Student: The target is a DNA-binding MarR family transcriptional regulator from Rhizorhapis, possibly just one domain of it.

Target sequence: MASPSGIEAVSAEEPRDGVTNTRFLDGLVGYWLRRASNVVSADFASTVQEGSGLRSVLVSILSVVDANPGISQTQLGRSLNIQRANMVPLLSGLIDDGLLRREASAEDKRVLDLYITPAGETKLKEATAMIMAHEKRLLASFTAKERQTLIDLLAKITRAEAQ

Starting minibinder, 93 residues: SWKELLEKARKLKEELEKAETVEEMREALEKFKEASAGEVEGREEPSMYILGMPAILKNMKGRKPEKVKNDVIDVLDALIDVVEKEIEEEEAQ

Predicted starting complex, target first:
Amino acid sequence: MASPSGIEAVSAEEPRDGVTNTRFLDGLVGYWLRRASNVVSADFASTVQEGSGLRSVLVSILSVVDANPGISQTQLGRSLNIQRANMVPLLSGLIDDGLLRREASAEDKRVLDLYITPAGETKLKEATAMIMAHEKRLLASFTAKERQTLIDLLAKITRAEAQ
Amino acid sequence: SWKELLEKARKLKEELEKAETVEEMREALEKFKEASAGEVEGREEPSMYILGMPAILKNMKGRKPEKVKNDVIDVLDALIDVVEKEIEEEEAQ
């Protein structure tokens, strides 16, 4: 005889029509980070990437080189947390497109100093305008304080300790 | 003045909303760039938005015209937001 005689077999939960139960996941920061990242990345691709031709990582590289003329490839990789093996093809593409140039360092020929070109500066400015619009629309329901709090909390996750 | 730039940017928005072709949008953007040159000279952030809007129109292939128009207006709205903040700061001083 089945053990459940007299026992109500109440399923823990029934989804309503078309509604999937995600209650456990709803409490997980990692779950929401993945979902938010997917939304942001999809919108970036359909706006900034289509409008400028640049993937997010390429904008980051251009931005850092623009702010730090002569930065070495090693310093750039550390700043963006990009391994050398991944950085090399990204830089080669930007140089081939005429957006960056590199020079061997006078002090150490194994070190490559990076510079943004005038075409790179223009491309970066165009992409930055699109990025600002992309973020304004995505964060339209946020107050300025909420936006800053979100940035601070995300940055805290990416670091073991404050700098 | 920032107020003059704001008036021109709002007029541009009306023109873009009425535009039916990419060429009409391009003409409106060029007129705006010429009319606003004095107000944006030496101001890096407004100049960035003025560069970004026509750049969107250069990458039309395979894109829906309505989406591209909305993307241009989104950049213009970001410019308007910046200009409005600058006016508020001047009046608060």

Where do they meet?

Tutor: Binder helices 3 and 4 lie against two helical stretches of the target, S46 to S52 and K125 to R137. Every structure and change in binding here is predicted, not measured. Each variant is compared with the parent sequence, meaning the best design so far, and only improvements carry forward.

Student: Do the replacements R63L and K67Q make this a weaker binder?

Tutor: Yes, far weaker by prediction. In the parent sequence, loop residue R63 forms a salt bridge with target E50, and K67 on helix 4 hydrogen-bonds to the target's S46 backbone. The variant cannot be placed reliably, perhaps because it loses positive charge near that glutamate.

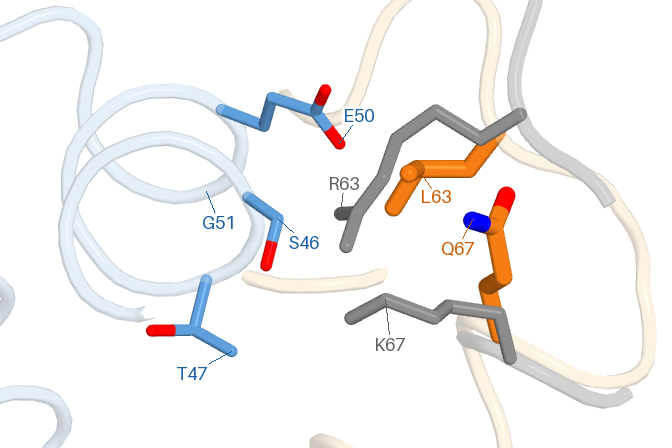
R63L and K67Q overlaid on the earlier pose, with old side chains gray, new ones orange, and target S46, T47, E50 and G51 blue. These views use one predicted model apiece and draw its polar contacts as dashes; the description keeps to bonds found in a majority of the models.

Student: Describe how the K58M, D74E variant binds compared with the parent sequence.

Tutor: Much more weakly, as modelled. K58 on helix 3 has no lasting contact, while D74 on helix 4 pairs with target R137. Glutamate keeps the charge but reaches further, which may spoil that pairing, though the variant's position is too uncertain to tell.

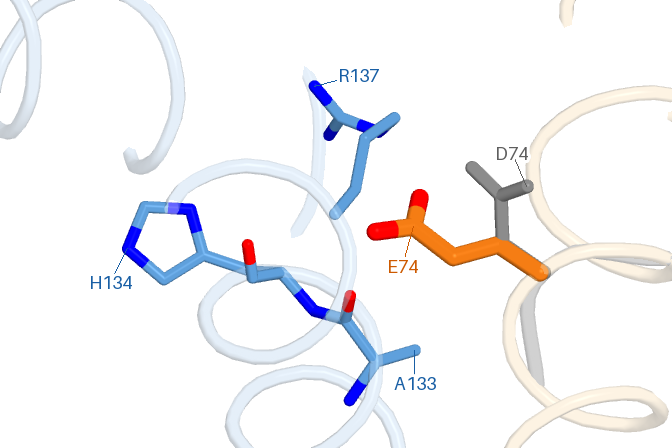
D74E overlaid on the earlier pose, near target A133, H134 and R137.

Student: In short, what is the expected effect of D71T with A78V?

Tutor: They are expected to enhance binding, and both carry forward. On helix 4, D71 only grazes target S46 and T47, and threonine makes no regular contact. A78 rests on target A133, whereas valine also reaches M132 and K136, plausibly filling that surface better. Elsewhere, binder M60 gains target E50 and G51, and binder N59 gains S52, while binder R63 and V75 lose packing against E50 and A133 respectively. Neither replacement can take sole credit.

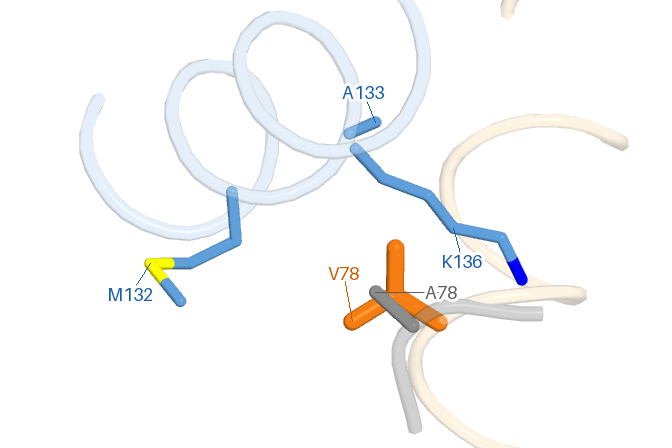
A78V beside target M132, A133 and K136.

Student: True or false: L51K with V78L would outperform the parent sequence.

Tutor: False, it is predicted to fall far short, with no dependable binding arrangement. L51 on helix 3 lies against target K125, so lysine there could bring like charges together. Leucine may also be too bulky for valine's place against target M132, A133 and K136.

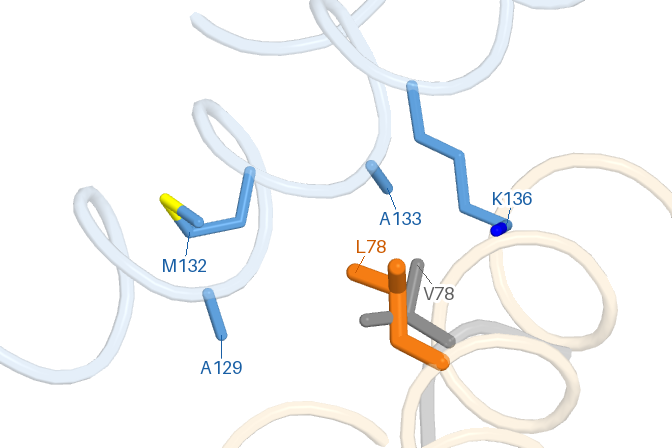
V78L beside target A129, M132, A133 and K136.

Student: With Y49I and A55S, would the binder hold on more firmly?

Tutor: No, much less firmly in the prediction, which leaves its placement unresolved. On helix 3, Y49 covers target A129 and M132, and A55 sits against target E126. Isoleucine gives up the broad ring, and serine adds a hydroxyl that may be costly to bury.

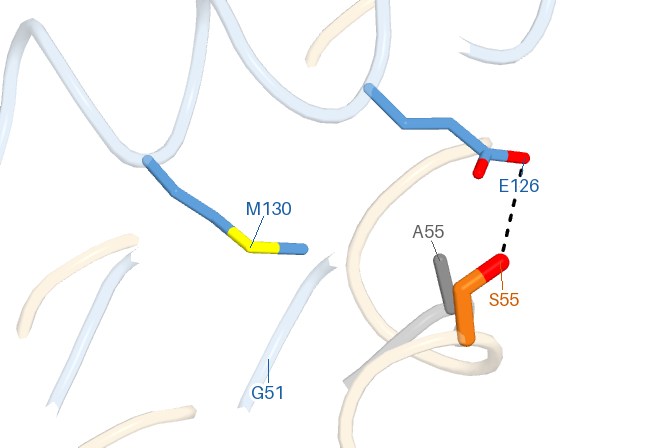
A55S beside target G51, E126 and M130.

Student: Evaluate Y49A with N59S: better binder, worse binder, or equivalent?

Tutor: A far worse binder, as computed, with no trustworthy pose. Alanine removes the ring that covers target A129 and M132. N59 on helix 3 hydrogen-bonds to the target's G51 backbone, and serine may be too short to do so.

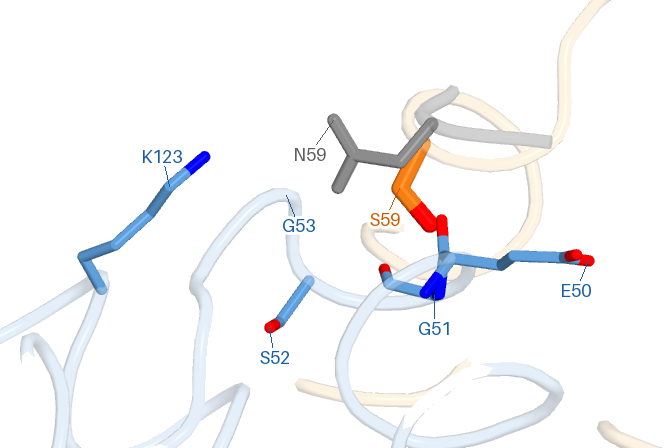
N59S overlaid on the earlier pose, near target E50, G51 and S52.

Student: Do K61A and I87V weaken binding?

Tutor: No, predicted binding is stronger, and both join the parent sequence. Neither loop position 61 nor position 87 on helix 4 steadily touches the target, before or after, and binder N59 loses its packing against target S52. The contacts do not explain this gain.

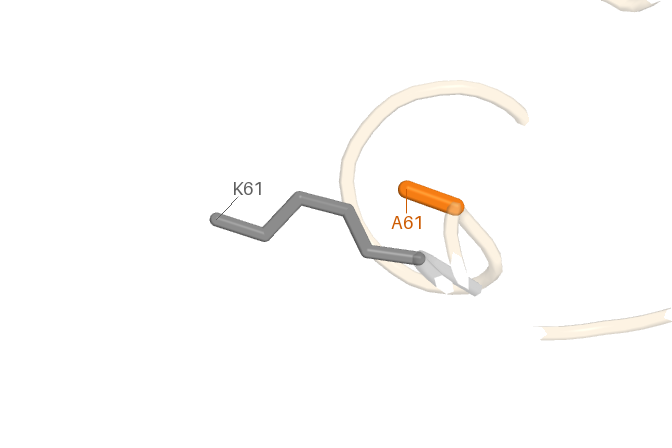
K61A, with no target residue close enough to draw.

Student: How does the N59T, D81E variant compare with the parent sequence?

Tutor: It is modelled to bind far more weakly. Yet threonine keeps the hydrogen bond to target G51 and adds contact with S52, while E81 on helix 4 preserves aspartate's salt bridge to target K136. Nothing in these contacts accounts for the drop.

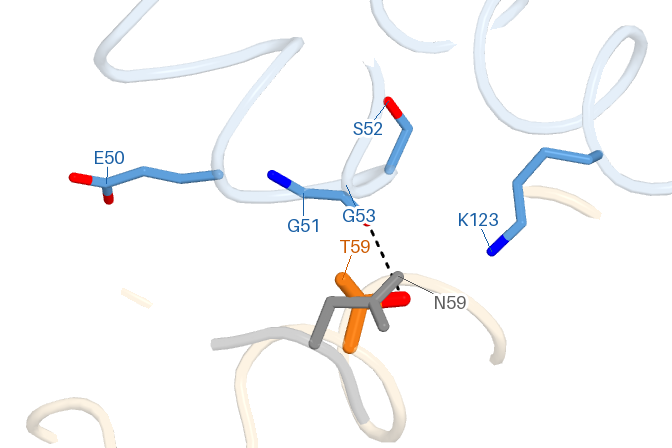
N59T beside target E50, G51 and S52.

Student: Briefly, what should Y49L with M60K do to binding?

Tutor: They are expected to diminish it greatly. Binder Y49 loses its aromatic face against target A129 and M132. M60 on helix 3 nestles against target E50 and G51; lysine might seem suited to that glutamate, but burying its charge could be expensive. No clear pose emerges to settle this.

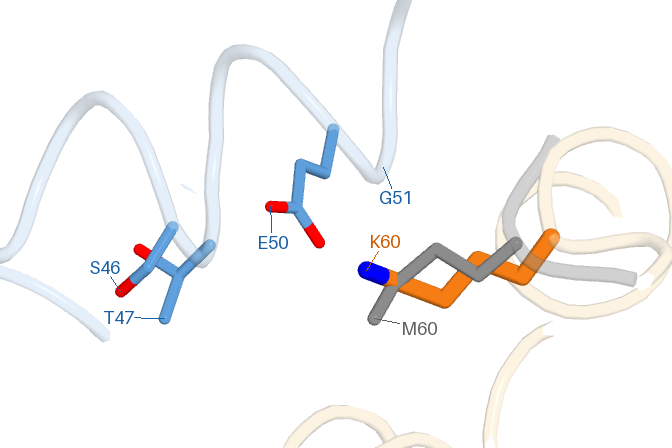
M60K overlaid on the earlier pose, near target S46, T47, E50 and G51.

Student: True or false: A9L with Y49F would beat the parent sequence.

Tutor: False, its computed binding is far poorer and its docking uncertain. A9 on helix 1 has no regular target contact, and phenylalanine removes only the hydroxyl from the ring facing target A129 and M132. That hydroxyl may matter, or leucine may disturb the binder's own fold.

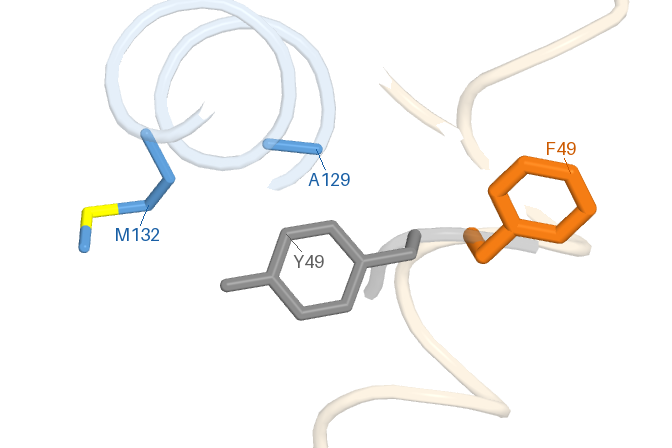
Y49F overlaid on the earlier pose, near target A129 and M132.

Student: Would E44R with A55Y give a firmer hold?

Tutor: No, a much looser one is predicted, without a settled pose. E44 on helix 3 just brushes target K125, which could repel an arginine. Tyrosine may also crowd the spot where little A55 meets target E126.

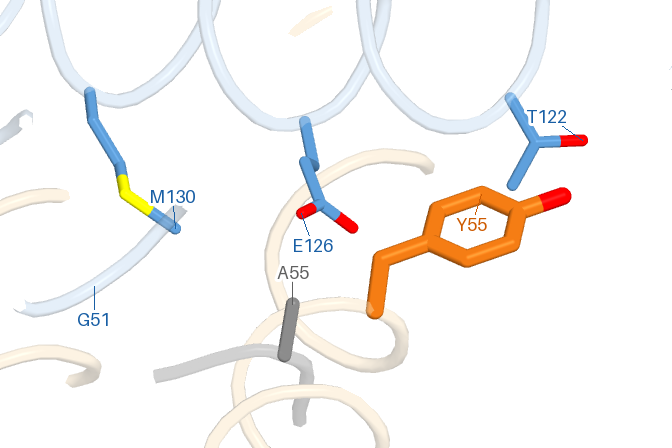
A55Y beside target G51, T122, E126 and M130.

Student: Is S36A with P54G better, worse, or equivalent?

Tutor: A better binder by prediction, so both are kept. Position 36 on helix 2 and position 54 on helix 3 make no persistent target contact in either form, and binder V78 loses touch with target K136. The contacts offer no explanation, though alanine favors helices and removing proline might ease helical strain.

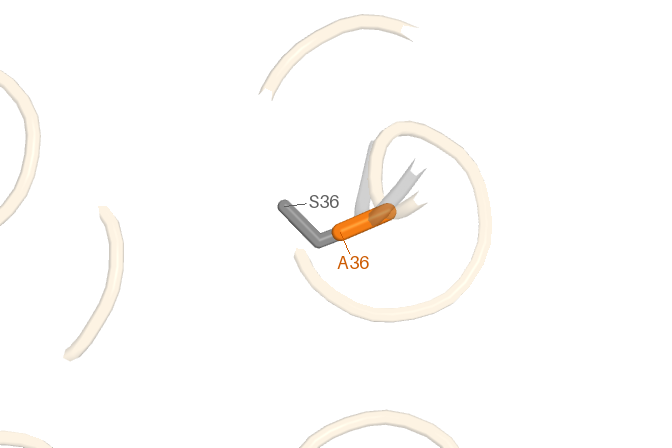
S36A, with no target residue near enough to show.

Student: Do K67N and V75I make the binder weaker?

Tutor: Yes, far weaker as modelled. In the parent sequence, K67 now engages both the target's S46 backbone and its E50 charge; short, neutral asparagine holds neither. Also on helix 4, V75 touches target A129 and M130, but isoleucine keeps only M130. These losses probably outweigh binder V78 regaining target K136.

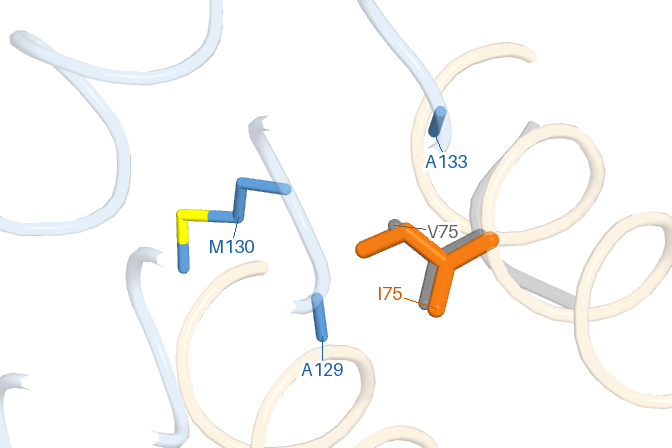
V75I beside target A129, M130 and A133.

Student: Describe binding for Y49W with V78Y, relative to the parent sequence.

Tutor: It is predicted to be much weaker. Tryptophan still covers target A129 and M132. Tyrosine at 78 touches target M132 and K136 but loses valine's contact with A133, suggesting that a large ring cannot settle in as closely. Either replacement could be responsible.

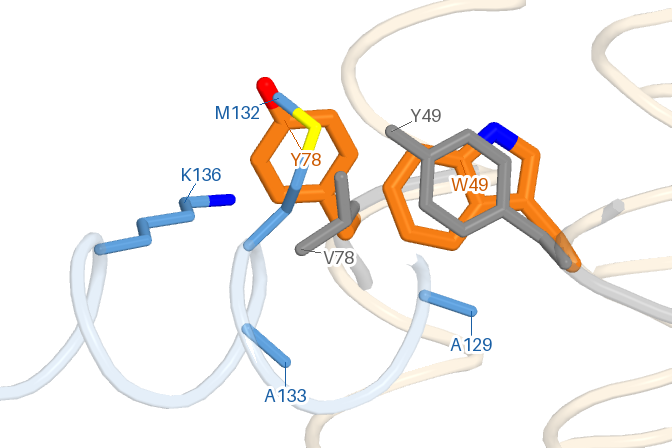
Y49W and V78Y beside target A129, M132, A133 and K136.

Student: What effect is expected from Y49H with A55L?

Tutor: A large expected loss of binding, with no reliable placement. Histidine offers target A129 and M132 a smaller, more polar ring, while leucine may overfill alanine's space against target E126.

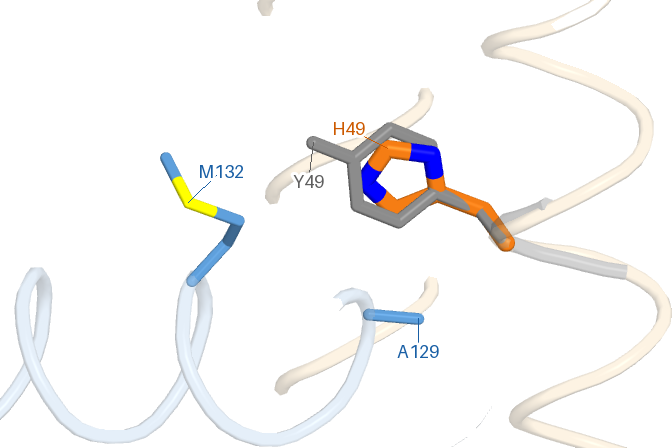
Y49H overlaid on the earlier pose, near target A129 and M132.

Student: True or false: M48F with M60A would outperform the parent sequence.

Tutor: False, it is predicted to underperform badly, and its pose is doubtful. Flexible M48 on helix 3 lies along target K125, T128 and A129, a surface that a rigid ring may follow poorly. Alanine at 60 probably cannot match methionine's reach to target E50 and G51.

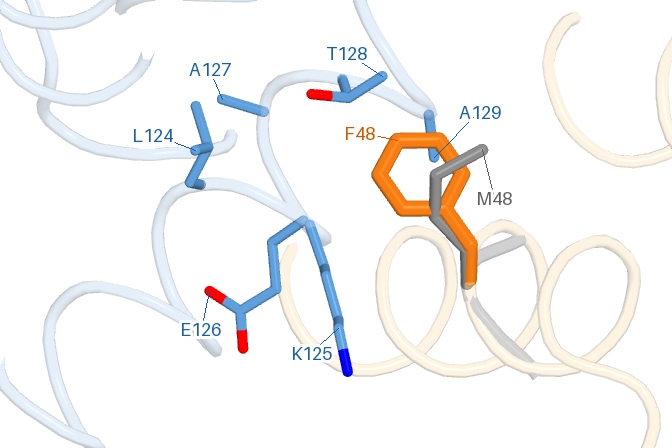
M48F overlaid on the earlier pose, near target K125, T128 and A129.

Student: Which design is best overall?

Tutor: The one carrying S36A, P54G, K61A, D71T, A78V and I87V. Its predicted binding is far better than the starting design's, and its interface is modelled with confidence.

Final sequence: SWKELLEKARKLKEELEKAETVEEMREALEKFKEAAAGEVEGREEPSMYILGMGAILKNMAGRKPEKVKNTVIDVLDVLIDVVEKEVEEEEAQ

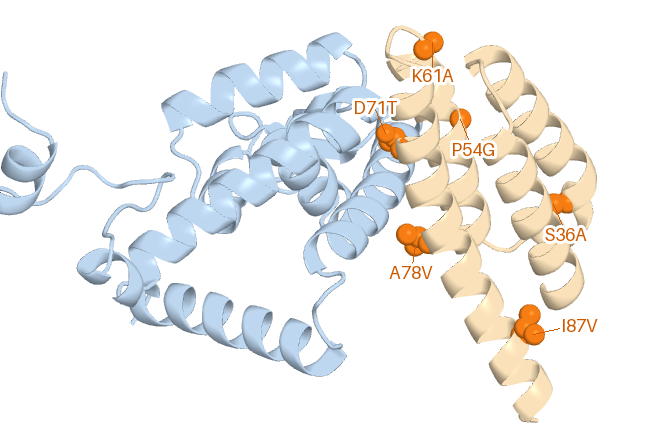
The whole final complex, with the target pale blue, the binder pale orange, and side chains that differ from the start as orange spheres.

Student: What does this target want from a binder?

Tutor: The predictions favor a closely fitted, mostly nonpolar face against target K125 to A133. Binder helix 3 supplies flexible M48, aromatic Y49, aliphatic L51 and I56, and small A55, while helix 4 adds compact V75 and V78. At target E50 and G51, they favor binder M60 for packing and N59 for a backbone hydrogen bond.

Around that face, they favor complementary charges: binder R63 and K67 against target E50, and binder E44, D74 and D81 against target K125, R137 and K136 respectively.

They disfavor variants that replace binder Y49, A55, N59 or the interface methionines, enlarge the valines at 75 or 78, remove the positive charges at 63 and 67, or add one near target K125. Because replacements come in pairs, these warnings are inferences about individual positions. Positions without target contact deserve attention too, since changes there can also improve predicted binding.